The binder covered a patch of the KTSC domain-containing protein from Ideonella that centered on a helix rich in leucine and valine. Loops bearing both charged and nonpolar side chains flanked this helix. The binder was an antibody Fv, made of a heavy and a light variable domain.

Target sequence: MPSPPKPVATLDCQTLDGRTIFVTVAKEGRLYHLSTPGERSHICHPSVSSLDGVRREILLVYRARVVPTI

Starting binder: VH: EVQLVESGGGLVQPGGSLRLSCAASGFFFSNYLMNWVRQAPGKGLEWVSYINPGGDDTYYADSVKGRFTISRDNAKNSLYLQMNSLRAEDTAVYYCARGAGGIAVPGNLQPFYYWGQGTLVTVSS VL: DIVMTQSPLSLPVTPGEPASISCRSSQSLELPWGYYSLDWYLQKPGQSPQLLIYLISYRVSGVPDRFSGSGSGTDFTLKISRVEAEDVGVYYCMQTKPPPTFGQGTRLEIK

Structure prediction before any mutation:
């Protein structure tokens, strides 16, 4: 049985229409999983292996950007 | 795995009615805004309608407004399109479509990442 | 409604050569932080459409890097650096400010 995805971060994001959402990033082996409350995880494409790749998936999946740190 | 399967297409006379269905699986259907998109034979894509997750906020292309009704049954993971007063120009393959994921809201529409195989509606006398 | 106009409508290409498809919108597609609500689809013969590029220039995972998108304001371009036989089909741009609208399509063919 595969292990459940292990959370590695929760990212503050803003949708492109200006709403705040929180995206949990988890790993199951080499696969990144993205989730928000009340939704099944989105499994990123296996080629996603970096934070930049995760940010692009967040743009695709949620129409949102990760809030920059100042 | 996300799957969308349309059904209910067929041949109908002008002025007739059809009800299309889209069976959804592999995701929490009730969390997603859903769309119908159509394509007349040999022609381009035309967005038809969307419905919000709760089923209470709908929007239609002008070409179908007043004749088509989008609905959903979240308990059955199903999306519907009731098409009334059909015209020859409604002849098309009808696709159901969903964004890639996340919270879908009308003001922040996602591109259509998941598509069904389509169901053909032919309106001909 | 925002009108999307594609050119050319028919694009015969020799394999290995570049291709360029233009899409213009009747209104600005600008979103906050310099994003634009413009996406590209490919419909291969006999298939449902598939998303290639979102927000002008972001490739869907698995789409080859020979596909690139660019543009701003109301003018957008999809480029294929070296066309392959598997790239045959109809390319659509779409904007996602409600109501969503598509360009009329560009049929890419091998000559």
């Amino acid at each position: 049985m595969p292990s459940p995805p292990k959370p590695v971060a929760t990212l503050d994001c803003q949708t492109l229409d200006g709403r705040t959402i929180f995206v949990t990033v988890a790993k199951e082996g080499r696969l990144y999983h993205l989730s928000t409350p009340g939704e099944r995880s989105h499994i990123c494409h296996p080629s996603v292996s970096s934070l930049d790749g995760v940010r692009r998936e967040i743009l695709l999946v949620y129409r949102a950007r990760v809030v920059p740190t100042i | 795995e996300v799957q969308l399967v349309e059904s209910g297409g067929g041949l109908v006379q002008p002025g007739g009615s059809l009800r299309l269905s889209c069976a959804a699986s592999g995701f929490f259907f009730s969390n997603y805004l859903m769309n119908w998109v159509r394509q007349a034979p040999g022609k381009g894509l035309e967005w038809v309608s969307y419905i919000n997750p709760g089923g209470d906020d709908t929007y239609y292309a002008d070409s179908v407004k007043g004749r088509f009704t989008i609905s959903r049954d979240n308990a059955k993971n199903s999306l519907y399109l009731q098409m009334n007063s059909l015209r020859a120009e409604d002849t098309a393959v009808y696709y159901c479509a969903r964004g890639a994921g996340g919270i879908a809201v009308p003001g922040n529409l996602q591109p259509f990442y998941y598509w069904g195989q389509g169901t053909l509606v032919t309106v001909s006398s | 409604d925002i009108v999307m106009t594609q050119s050319p409508l028919s694009l015969p290409v020799t394999p290995g050569e570049p291709a360029s498809i233009s899409c213009r919108s009747s209104q600005s597609l600008e979103l906050p932080w310099g994003y634009y609500s413009l996406d590209w689809y490919l419909q291969k013969p006999g298939q449902s459409p598939q998303l290639l590029i979102y927000l002008i220039s972001y490739r869907v995972s698995g789409v080859p890097d020979r596909f690139s998108g660019s543009g701003s304001g109301t003018d957008f371009t999809l480029k294929i650096s070296r066309v392959e036989a598997e790239d045959v089909g109809v390319y659509y741009c779409m904007q996602t400010k409600p109501p969503p609208t598509f360009g009329q399509g560009t049929r890419l063919e091998i000559k």

All structures and outcomes described here were computed, and no affinity was measured. Binder residues carry the prefix H: for the heavy chain or L: for the light chain, while target residues have none. Numbering runs sequentially along each chain rather than following an antibody scheme.

In the starting model, the light chain lay across Leu16 and the helix residues Arg56, Leu59 and Leu60. The heavy chain reached Leu60, Val61 and the loop from Gly38 to Arg40, and both chains met Arg63. Each variant was made from, and compared with, the best design up to that point, called the baseline.

Arginine in place of H:Gly107, together with lysine in place of L:Tyr54, reduced predicted binding greatly. The glycine, in CDR-H3, had made no lasting contact. The framework tyrosine had lain against Leu59 and Leu60 and hydrogen-bonded to the backbone of Arg56. The variant could not be placed reliably on the target. Trading an aromatic ring for a charge beside two leucines was a plausible cause, though the arginine may also have disturbed its loop.

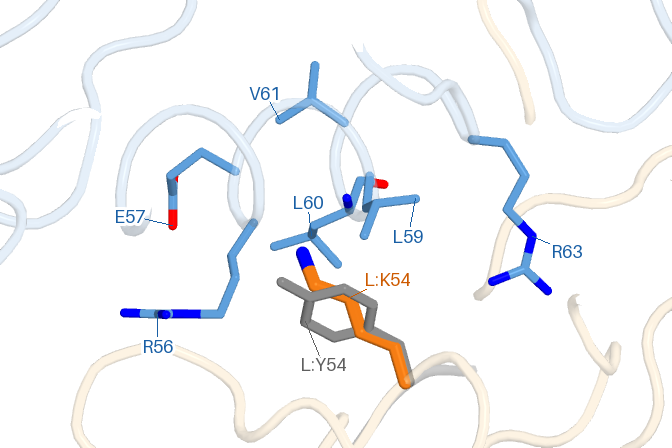
Lysine in place of L:Tyr54, laid onto the earlier pose near Arg56, Leu59 and Leu60, with the old side chain gray, the new one orange and target residues blue. The close-ups each come from a single predicted structure, whose polar contacts are dashed; the text counts only contacts that most of the models share.

Scoring placed the variant with asparagine in place of H:Gln110 and glutamate in place of L:Leu31 far below the baseline. The glutamine had only grazed Val61 and Arg63, whereas the CDR-L1 leucine had rested against Leu16. No dependable model of the complex emerged. A carboxylate would be a poor partner for Leu16, but its effect could not be separated from that of the shortened amide.

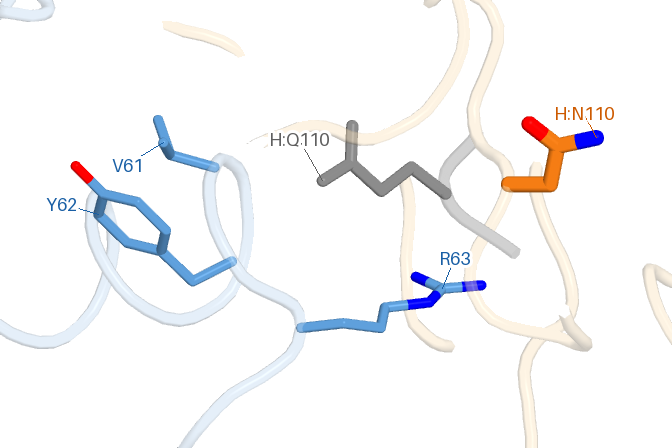
Asparagine in place of H:Gln110, laid onto the earlier pose beside Val61, Tyr62 and Arg63.

With serine in place of both H:Asn31 and H:Asn108, the computed verdict was neutral. In CDR-H1, the asparagine's hydrogen bond to the Gly38 backbone gave way to a light touch on Glu39 and Arg40. Neither residue at H:108 engaged the target consistently. The bond to Gly38 therefore seemed dispensable, and the baseline stood.

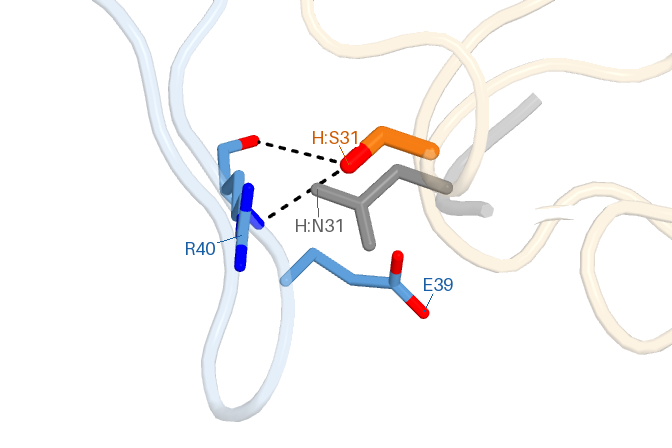
Serine in place of H:Asn31 near Glu39 and Arg40, with the old binder laid onto the new pose.

Arginine in place of H:Gly26, combined with glycine in place of L:Asp39, sharply weakened predicted binding. The CDR-H1 glycine had brushed Arg40, and the CDR-L1 aspartate had formed a salt bridge with Arg63. The variant had no trustworthy placement. It brought a positive charge toward one target arginine and withdrew a negative charge from another, and either change could have contributed.

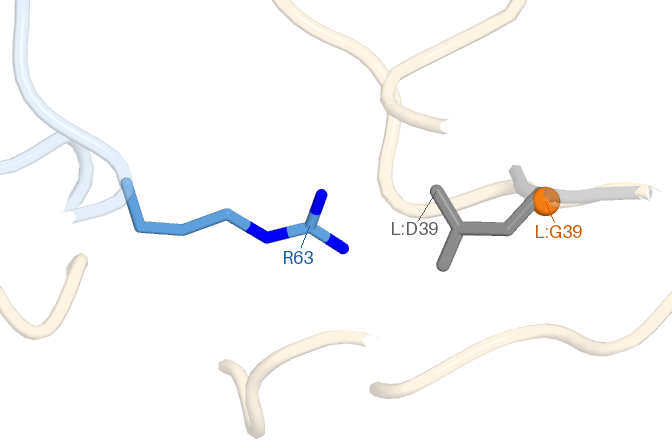
Glycine in place of L:Asp39, laid onto the earlier pose beside Arg63.

Proline in place of H:Gly102 scored level with the baseline. Proline has no backbone NH to donate, and the glycine's backbone hydrogen bond to Glu39 was replaced by packing against that residue. Elsewhere in CDR-H3, H:Val105 reached Asp17 and H:Asn108 hydrogen-bonded to Arg63. However, Arg63 lost H:Pro111 and its salt bridge with L:Asp39, and L:Leu55 left Leu16. These changes apparently balanced, and the edit was not kept.

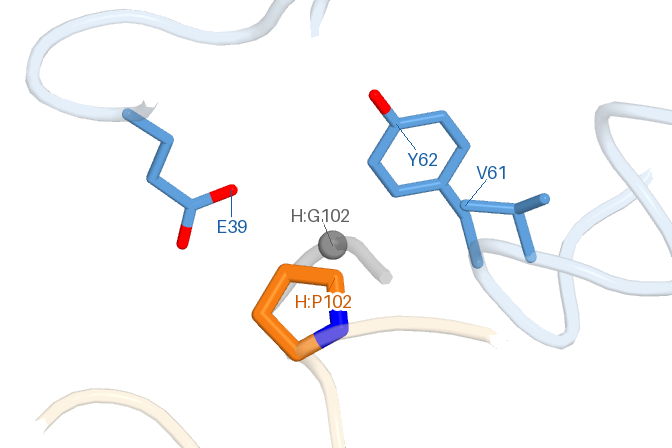
Proline in place of H:Gly102, shown with Glu39, Val61 and Tyr62.

For proline in place of H:Gly102 paired with lysine in place of H:Pro106, the predicted verdict was a gain. The new proline again lay against Glu39, and the same contacts were lost elsewhere. H:Pro106 had made no regular contact, but the lysine formed a backbone hydrogen bond to Asp17, while H:Val105 settled against Leu16, Asp17 and Arg63. Since H:Pro102 alone had been neutral, the lysine made the difference in this setting, perhaps by freeing the backbone rather than through its charge. Both edits entered the baseline.

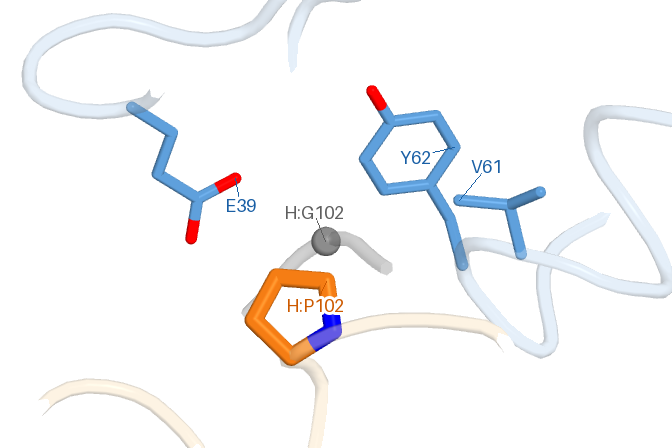
Proline in place of H:Gly102 in the paired variant, beside Glu39, Val61 and Tyr62.

Glutamine in place of L:Leu55 did essentially nothing to predicted binding. Both side chains at this CDR-L2 position leaned on Leu59, which suggested that glutamine's methylene groups could stand in for leucine. Contacts shifted elsewhere: H:Pro111 regained Arg63, for example, while H:Leu109 lost its backbone hydrogen bond to that residue. The leucine was retained.

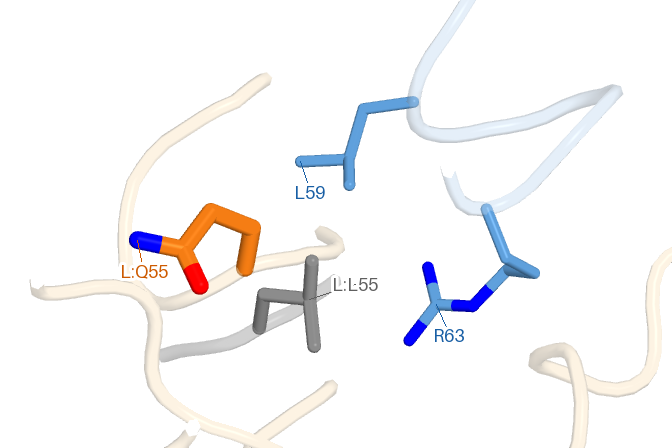
Glutamine in place of L:Leu55, shown with Leu59 and Arg63.

Scoring put the variant with threonine in place of H:Phe28 and tryptophan in place of H:Asn108 above the baseline. The CDR-H1 phenylalanine had lain across Glu39 and Arg40, whereas threonine just skimmed Arg40. The tryptophan gave up the asparagine's hydrogen bond to Arg63 and found no stable partner.

Both edited sites thus lost contact, so the benefit may have been indirect. H:Ile103 now met Ile21, H:Gln110 hydrogen-bonded to the Leu60 backbone and H:Pro111 returned to Arg63, although H:Leu109 and H:Gln110 lost their hold on that arginine. Neither edit could be credited alone, and both were carried forward.

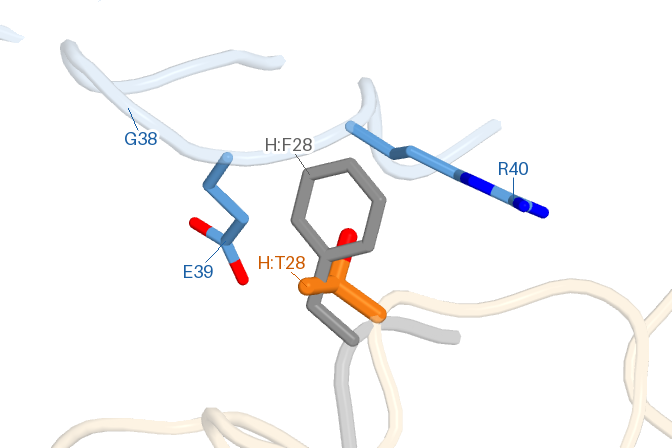
Threonine in place of H:Phe28, beside Gly38, Glu39 and Arg40.

Lysine in place of H:Ala100, with valine in place of L:Tyr58, drew the computed verdict of a large loss. The CDR-H3 alanine had fitted against Leu60, and the CDR-L2 tyrosine had spanned Arg56 and Leu59. Modelling gave no convincing complex. Both edits altered the covering of the helix, one probably crowding it with a long charged chain and the other removing a broad ring.

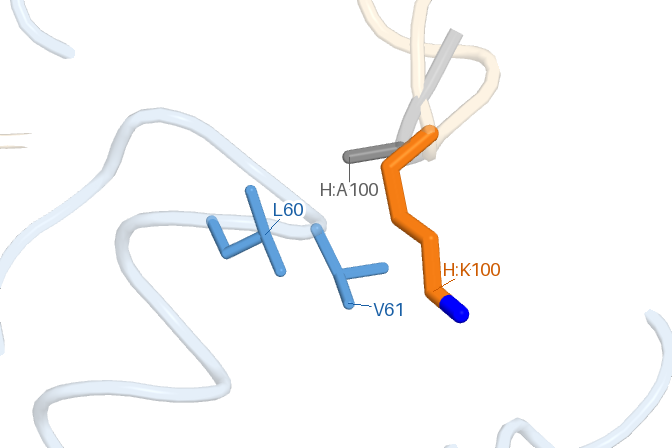
Lysine in place of H:Ala100, shown with Leu60 and Val61.

Leucine in place of H:Pro111 and tyrosine in place of L:Arg59 together cut predicted binding severely. The leucine still lay against Arg63, as the proline had. In CDR-L2, the arginine's marginal contact with Arg56 was not kept by tyrosine. The binder shifted on the target, H:Ala104 lost its backbone hydrogen bond to Arg19, and H:Val105 came away from Leu16 and Asp17. Proline may have been holding CDR-H3 in shape, though it was not changed on its own.

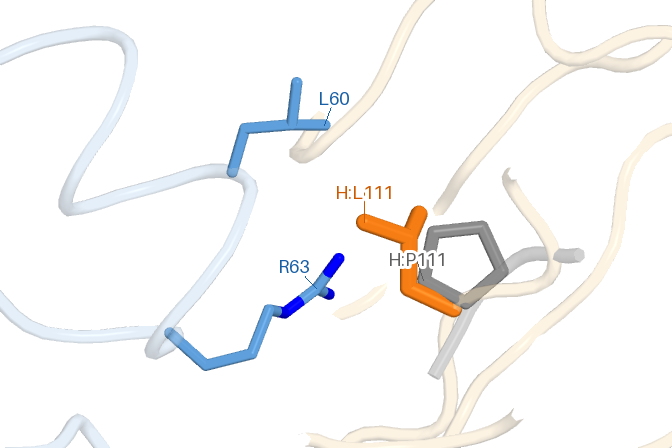
Leucine in place of H:Pro111, shown with Leu60 and Arg63.

Valine in place of H:Gly101 scored far below the baseline. The glycine had only just reached Val61, yet with valine the binder could not be positioned with any certainty. This single edit suggested that CDR-H3 needed either the space that glycine left or a backbone conformation that a branched residue resists.

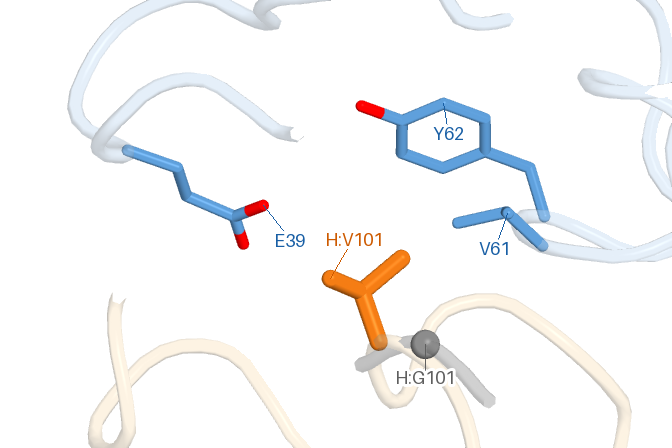
Valine in place of H:Gly101, shown with Glu39, Val61 and Tyr62.

For asparagine in place of L:Trp33, the predicted verdict was a gain. The CDR-L1 tryptophan had spread over Gln14, Leu16 and Arg65, whereas asparagine hydrogen-bonded to the Leu16 backbone. Neighboring L:Pro32 gained contact with Asp17, and H:Gln110 again met Arg63. A small amide seemed to suit the exposed backbone of this target loop and to let CDR-L1 approach more closely. The edit joined the baseline.

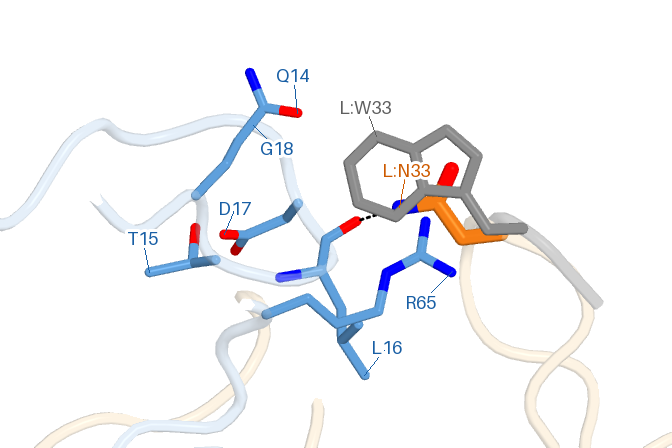
Asparagine in place of L:Trp33, beside the target stretch from Gln14 to Gly18 and Arg65.

Tyrosine in place of H:Ile103 reduced predicted binding. It touched Ile21 and Tyr62 just as isoleucine had, but H:Val105 lost Arg63 and H:Gln110 lost its bond to the Leu60 backbone. The larger ring probably fitted only by displacing other parts of CDR-H3, and isoleucine stayed.

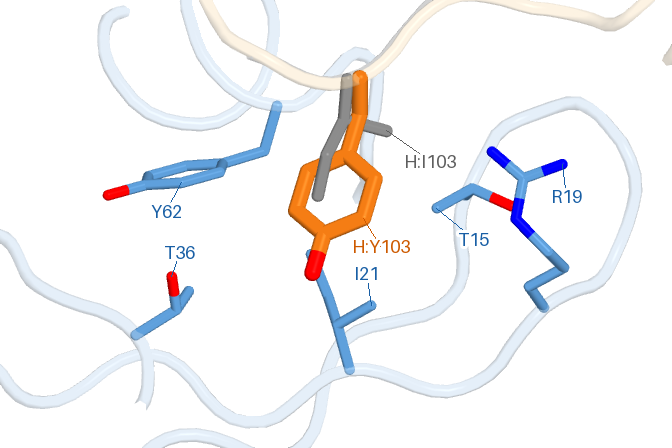
Tyrosine in place of H:Ile103, shown with Arg19, Ile21 and Tyr62.

Scoring set glutamine in place of H:Pro102 far below the baseline. Proline had nestled against Glu39 and Tyr62, while glutamine kept only Glu39. H:Asn31 lost its bond to Gly38, and both H:Val105 and H:Gln110 withdrew from Arg63. Because glycine and proline had earlier performed alike here, the position seemed to call for a compact residue more than for rigidity as such.

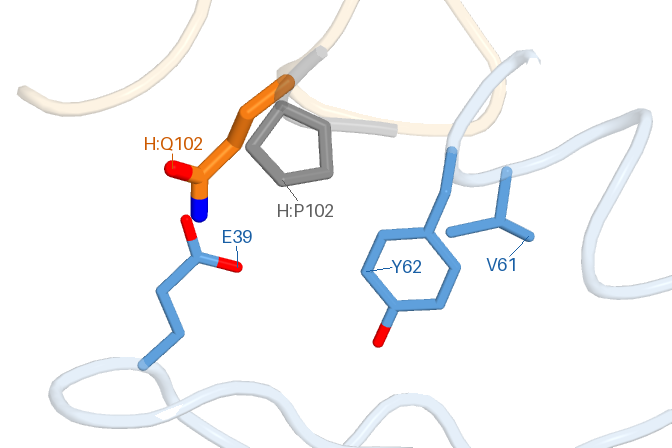
Glutamine in place of H:Pro102, shown with Glu39, Val61 and Tyr62.

With glycine in place of H:Ala104, the computed verdict was a loss. The backbone hydrogen bond to Arg19 survived, but H:Gln110 parted from both the Leu60 backbone and Arg63. The local contact did not explain the result, although a more flexible loop might have held H:Gln110 less well.

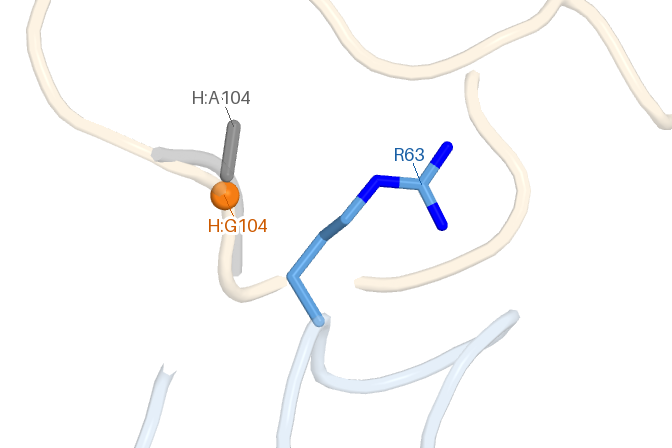
Glycine in place of H:Ala104, shown with Arg63.

The best design overall was therefore the baseline carrying H:Thr28, H:Pro102, H:Lys106, H:Trp108 and L:Asn33. Its predicted binding was far better than that of the start, though its modelled interface was only moderately certain.

Final binder: VH: EVQLVESGGGLVQPGGSLRLSCAASGFTFSNYLMNWVRQAPGKGLEWVSYINPGGDDTYYADSVKGRFTISRDNAKNSLYLQMNSLRAEDTAVYYCARGAGPIAVKGWLQPFYYWGQGTLVTVSS VL: DIVMTQSPLSLPVTPGEPASISCRSSQSLELPNGYYSLDWYLQKPGQSPQLLIYLISYRVSGVPDRFSGSGSGTDFTLKISRVEAEDVGVYYCMQTKPPPTFGQGTRLEIK

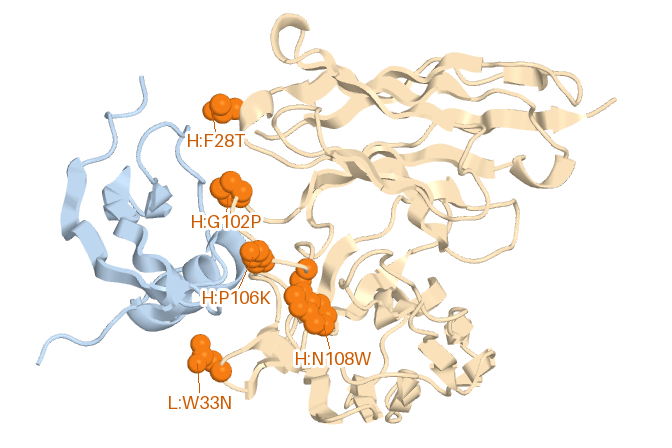
The whole final complex, with the target pale blue, the binder pale orange and the side chains that differ from the start as orange spheres.

The predictions favored a largely nonpolar cover for the helix around Leu59 and Leu60, supplied by L:Tyr35, L:Tyr54, L:Tyr58, H:Ala100 and H:Tyr113, with either leucine or glutamine at L:55. They also favored a closely fitted CDR-H3, with glycine at H:101, a compact residue at H:102, isoleucine against Ile21 and Tyr62, and alanine at H:104. H:Val105 and H:Gln110 lay against Arg63, whose original salt bridge proved expendable. Along Leu16, Asp17 and Arg19, the preferred design made hydrogen bonds involving the backbone, through L:Asn33, H:Lys106 and H:Ala104, and a small amide outdid a large ring at L:33.

The predictions argued against added bulk from H:101 to H:103 and against glycine at H:104. Less certainly, because those edits came in pairs, they disfavored new charges beside the target's leucines, loss of the tyrosines over the helix and replacement of H:Pro111.